# Tuning a nanobody against a bacterial zinc ribbon protein

The target is a bacterial zinc ribbon domain-containing protein. The nanobody sits on a mostly helical site near its C-terminus, where acidic side chains mix with hydrophobic ones. All structures and binding effects here are computed, and none of these nanobodies has been made or assayed.

Target sequence: MRGRMLPCERCGRMVTIRSKGLCPACRAKELPPKERAAIRVKAKPKGKSLAVFFGAHVARLSMTRRSATGAYIPCPGVSNICHLYPKRKYKSVAEDNDNIIYLTADEHTRFDYLLDTMDFDRLLEEFGDTWLLVAKKMRDLAPRVEEAGKLKTRLLSWIEENKDYF

Starting nanobody: QVQLVEYGGGSVQAGGYLRLSCVASGSVSKILSAGWYRQAPGKERELVASIRSARRTNYADSVKGRFTISRDNAKNTVYLQMNSLKPEDTAVYYCAAKFLGEGGQTYWGQGTQVTVSS

Numbering is sequential along each chain rather than by an antibody scheme. Every residue mentioned from 121 upward is the target's, and lower numbers are the binder's.

At the start, CDR1 lies against target L124, D164 and Y165, with framework R71 also hydrogen bonding to Y165. In CDR2, R52 and R56 form salt bridges with target E125 and D121, respectively, while L100 in CDR3 rests on target G128. Each round mutates the reference, meaning the best design so far.

## Round 1

K30→H + I31→M + L32→R is predicted to impair binding severely. In the reference, these CDR1 residues cover target D164, Y165 and L124, whereas the variant cannot be placed reliably. Putting a charged arginine against L124 is a plausible cost, but the three effects cannot be separated.

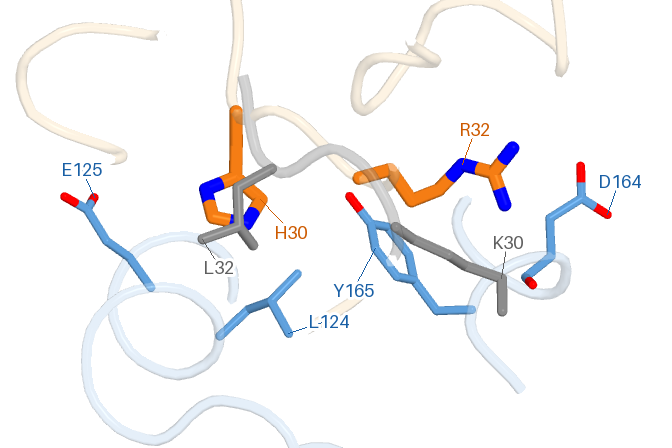
L32→R and K30→H near target L124, E125, D164 and Y165, with old side chains in gray, new ones in orange and target residues in blue. Dashes in these pictures mark polar contacts in a single prediction; the text goes by what most predictions agree on, which may be fewer bonds.

## Round 2

L32→Q alone comes out behind in the prediction. Leucine packs on target L124, and with glutamine the nanobody has no well-defined binding mode. A polar amide is probably a poor partner for that hydrophobic side chain.

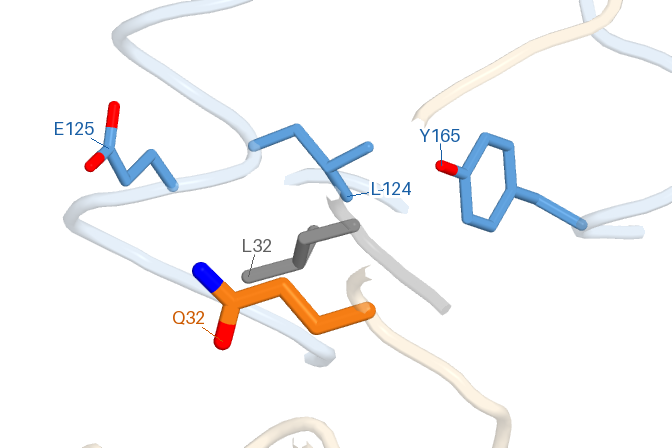
L32→Q beside target L124, E125 and Y165.

## Round 3

With I31→W, predicted affinity is about the same, and the mutation is not kept. Either CDR1 residue hydrogen bonds to target Y165 through its backbone, which may explain the tolerance for a bulkier side chain. The framework contacts from R71 to Y165 and from N73 to D164 disappear without an evident net cost.

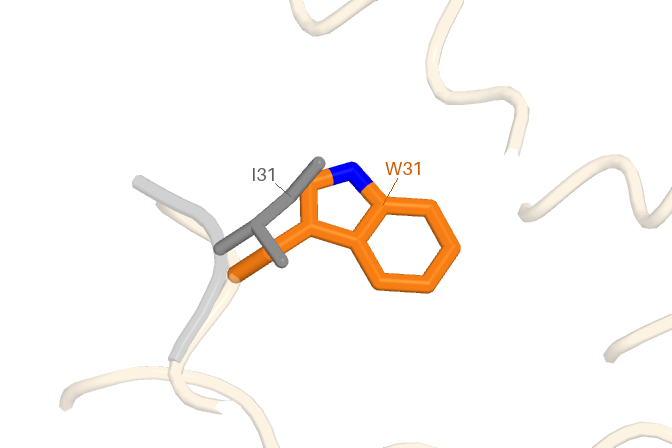
I31→W, with no target residue near enough to draw.

## Round 4

L100→I is predicted to improve binding and becomes the reference. Where leucine meets only target G128, isoleucine also reaches L124 and Y165. The pose shifts: binder R52 gains a salt bridge with D121, and G101 makes backbone-to-backbone hydrogen bonds with L124 and E125, while K30 and N73 leave D164. Branching closer to the backbone seems to seat CDR3 better against this patch.

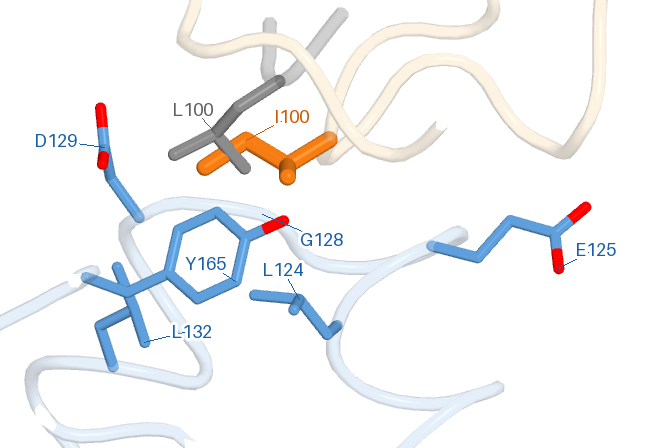
L100→I among target L124, G128, L132 and Y165.

## Round 5

The modelled interface deteriorates sharply with R52→N + G101→M + G104→T. Asparagine lacks the charge that pairs R52 with target D121, and both CDR3 glycines bond to the target through backbone that side chains could distort. Either problem might explain why no dependable pose emerges.

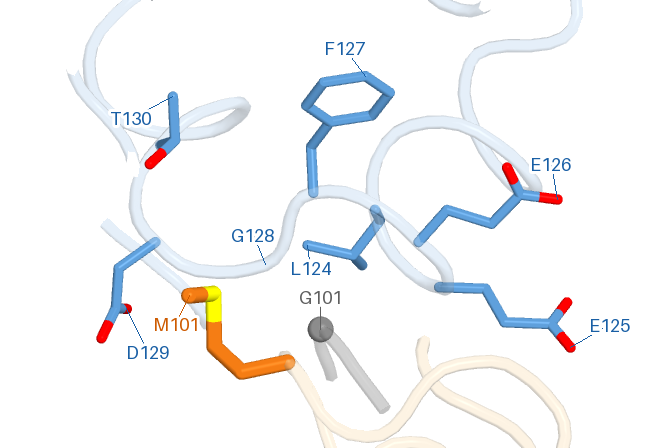
G101→M laid onto the reference pose, near target L124, E125 and G128.

## Round 6

I100→V is computed to be unfavorable. Valine still touches target L124, G128 and Y165, while E125 trades a hydrogen bond from the G104 backbone for a salt bridge with binder K98. Being one carbon smaller, valine probably fills the same space less completely.

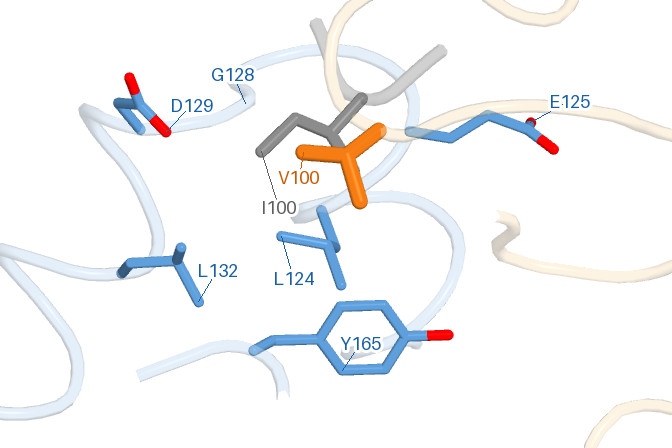
I100→V facing target L124, G128 and Y165.

## Round 7

R55→H + G101→F falls far behind in the prediction. R55 in CDR2 only grazes target E161, whereas the G101 backbone bonds directly to L124 and E125. Crowding by the phenyl ring is therefore the likelier cause, though the variant's placement is uncertain and neither mutation is tested alone.

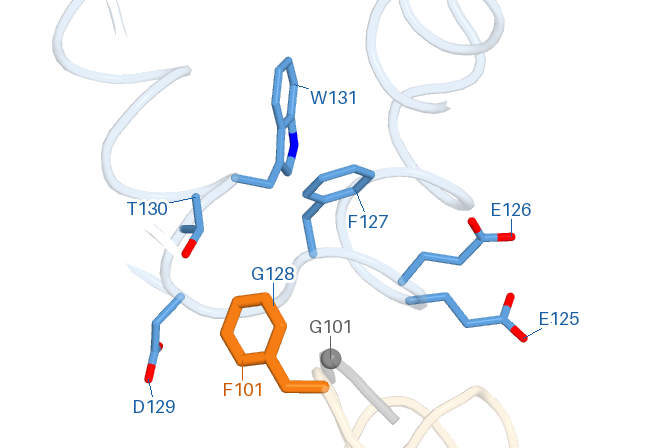
G101→F overlaid on the reference pose, near target E125, F127, G128 and D129.

## Round 8

Predicted affinity is much lower for L32→I + R55→Y. Isoleucine still packs on target L124 and E125, but position 32 loses its backbone hydrogen bond to Y165, and Y55 finds no lasting partner. Binder S53 gains a hydrogen bond to D121 as G104 loses its bond to E125. The branching that suits position 100 may disturb the CDR1 backbone, although the tyrosine could share the blame.

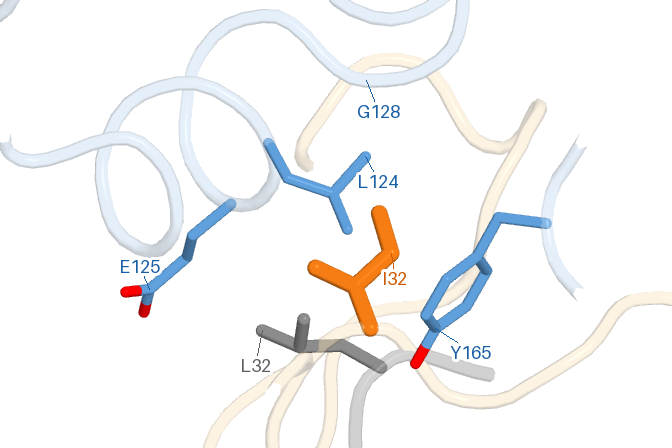
L32→I next to target L124, E125, G128 and Y165.

## Round 9

R52→L + R55→E + F99→I is computed to be strongly unfavorable. It removes the charge that pairs with target D121 and puts an acid near E161, while F99 in CDR3 has no persistent target contact to lose. No clear pose results, plausibly because CDR2 no longer complements the acidic surface.

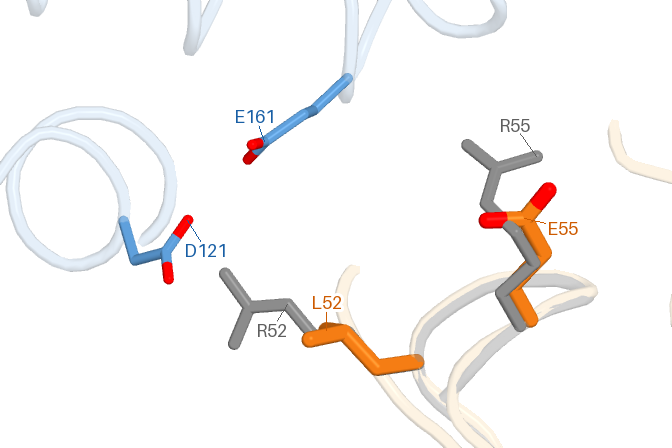
R52→L and R55→E laid onto the reference pose, with target D121 and E161.

## Round 10

The modelled interface improves with L32→M + S53→N, and both mutations carry forward. Methionine keeps the packing on target L124 and E125 and the backbone bond to Y165, and extends to D121. In CDR2, N53 brushes E161 and N162, where serine has no stable contact. Elsewhere, I100 picks up D129, and R56 loses its salt bridge to D121. A flexible, unbranched hydrophobe may follow this surface better, but the credit belongs to the pair.

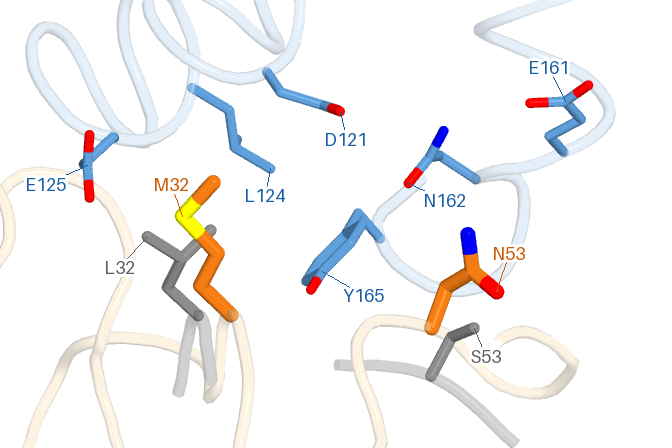
L32→M and S53→N with target D121, L124, E161, N162 and Y165.

## Round 11

K30→S + M32→F + I100→L is predicted to impair binding greatly. Serine cannot keep the salt bridge that K30 now makes with target D129, phenylalanine puts a rigid ring where methionine lies along L124, and leucine undoes round 4. All three could contribute to the lack of a settled pose.

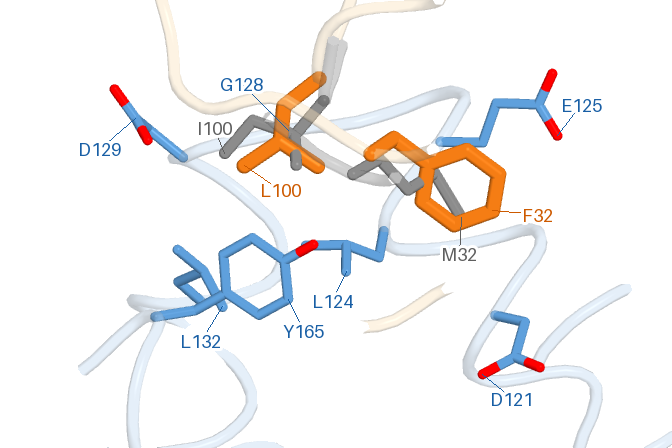
I100→L and M32→F near target D121, L124, G128 and Y165.

## Round 12

For I100→L + G104→I, predicted affinity is far lower. In the reference, I100 packs on target L124, G128, D129 and Y165, while G104 hardly reaches E125. The variant has no trustworthy pose. Leucine is already the weaker option at 100, and replacing the glycine may also restrict the shape of CDR3.

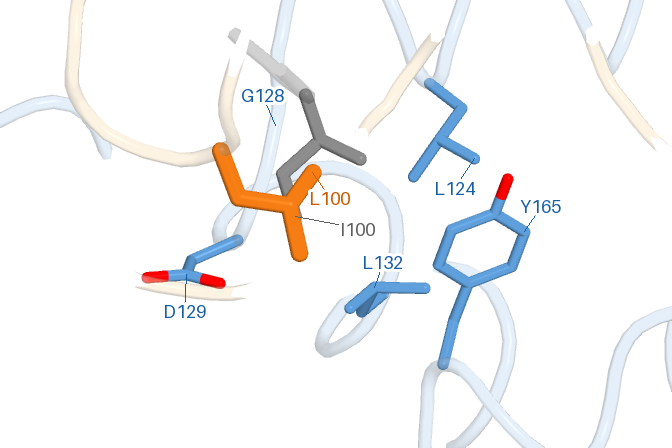
I100→L against target L124, G128, D129 and Y165.

## Round 13

N53→Y + G101→R + G103→H comes out far behind in the prediction. Large side chains replace a lightly engaged asparagine and two glycines whose backbones bond to target E125, and the binding mode becomes uncertain. Arginine might seem suited to an acidic site, but room probably matters more than charge at 101.

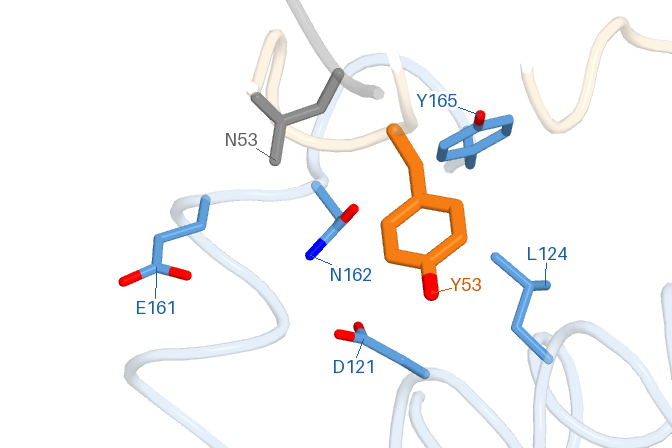
N53→Y among target D121, L124, E161, N162 and Y165.

## Round 14

With N53→H + I100→V + G101→M, the modelled interface deteriorates badly. Histidine adds a ring near target E161 and N162, valine is unfavorable by itself, and methionine may obstruct the backbone approach to L124 and E125. Without a reliable pose, these remain inferences.

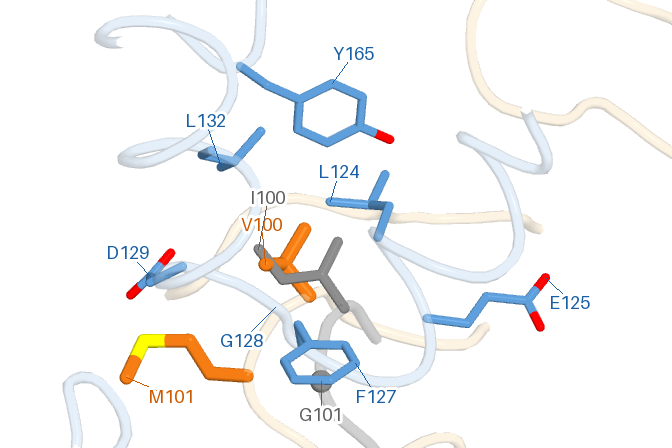
I100→V and G101→M beside target L124, E125, G128 and Y165.

## Round 15

N53→L + I100→L + G103→E is computed to be highly unfavorable. Position 53 loses its polar amide, position 100 reverts to leucine, and an acid replaces a glycine bonded to the backbone of target E125. Charge repulsion is a reasonable suspect, but there is no convincing pose to check it against.

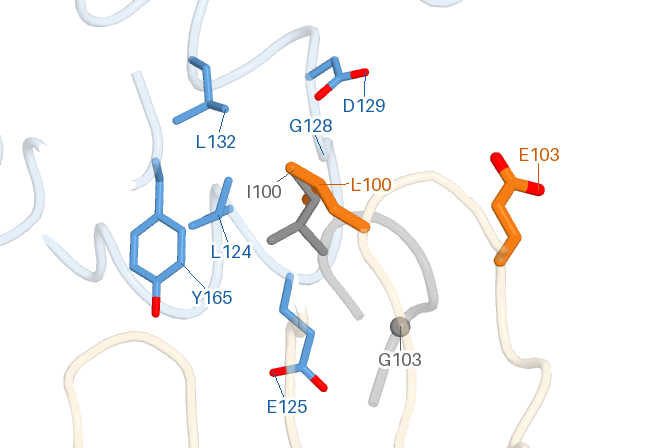
I100→L and G103→E near target L124, E125, G128 and D129.

## Round 16

K30→R + A54→D + E102→G is predicted to improve binding greatly and becomes the reference. R30 keeps the salt bridge with target D129 and hydrogen bonds to the Y165 backbone, replacing lysine's packing on that residue. G102 preserves the backbone bond to E125 while shedding a negative charge, which may ease repulsion. Binder N53 gains a hydrogen bond to D121 and packing on L124 and Y165, while I100 leaves D129.

Alanine at 54 only skims target D164, whereas D54 packs against the like-charged E161. That contact does not readily explain a gain, and no single mutation can take the credit.

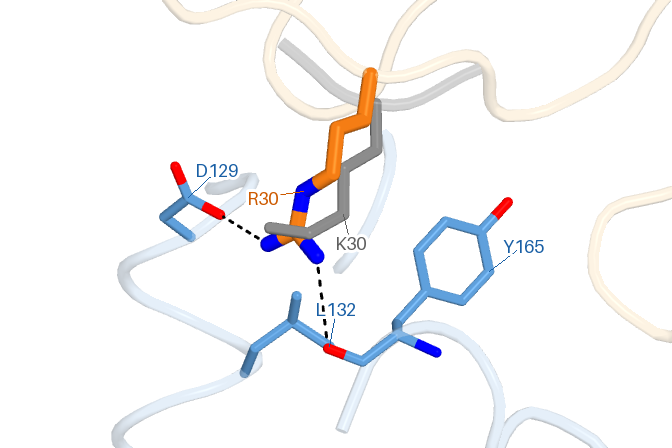
K30→R with target D129, L132 and Y165.

## What this target wants

The best design overall comes from round 16 and carries K30→R + L32→M + S53→N + A54→D + L100→I + E102→G. It comes out far ahead of the start in the prediction, with a confidently modelled interface.

Final nanobody: QVQLVEYGGGSVQAGGYLRLSCVASGSVSRIMSAGWYRQAPGKERELVASIRNDRRTNYADSVKGRFTISRDNAKNTVYLQMNSLKPEDTAVYYCAAKFIGGGGQTYWGQGTQVTVSS

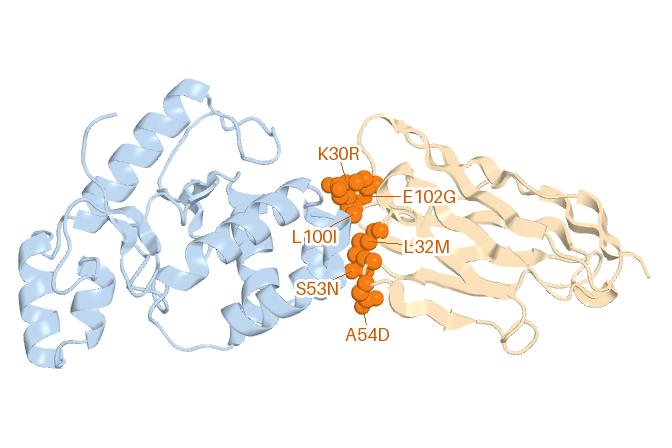
The whole final complex, with the target in pale blue, the binder in pale orange and side chains that differ from the start as orange spheres.

The predictions favor closely fitted hydrophobic side chains around target L124, G128 and Y165. At binder position 100, isoleucine beats both leucine and valine. At 32, methionine does best, in company with asparagine at 53. Position 31 bonds through its backbone and tolerates tryptophan.

Around that core, the favored design meets acids with arginines: R30 with target D129, R52 with D121 and R55 with D164. Glycines at 101 to 103 bond to the target backbone at L124 and E125.

The predictions argue against a polar residue at 32. They also suggest avoiding larger residues in place of the CDR3 glycines and keeping the arginines at 52 and 55, although that evidence comes only from combined mutations.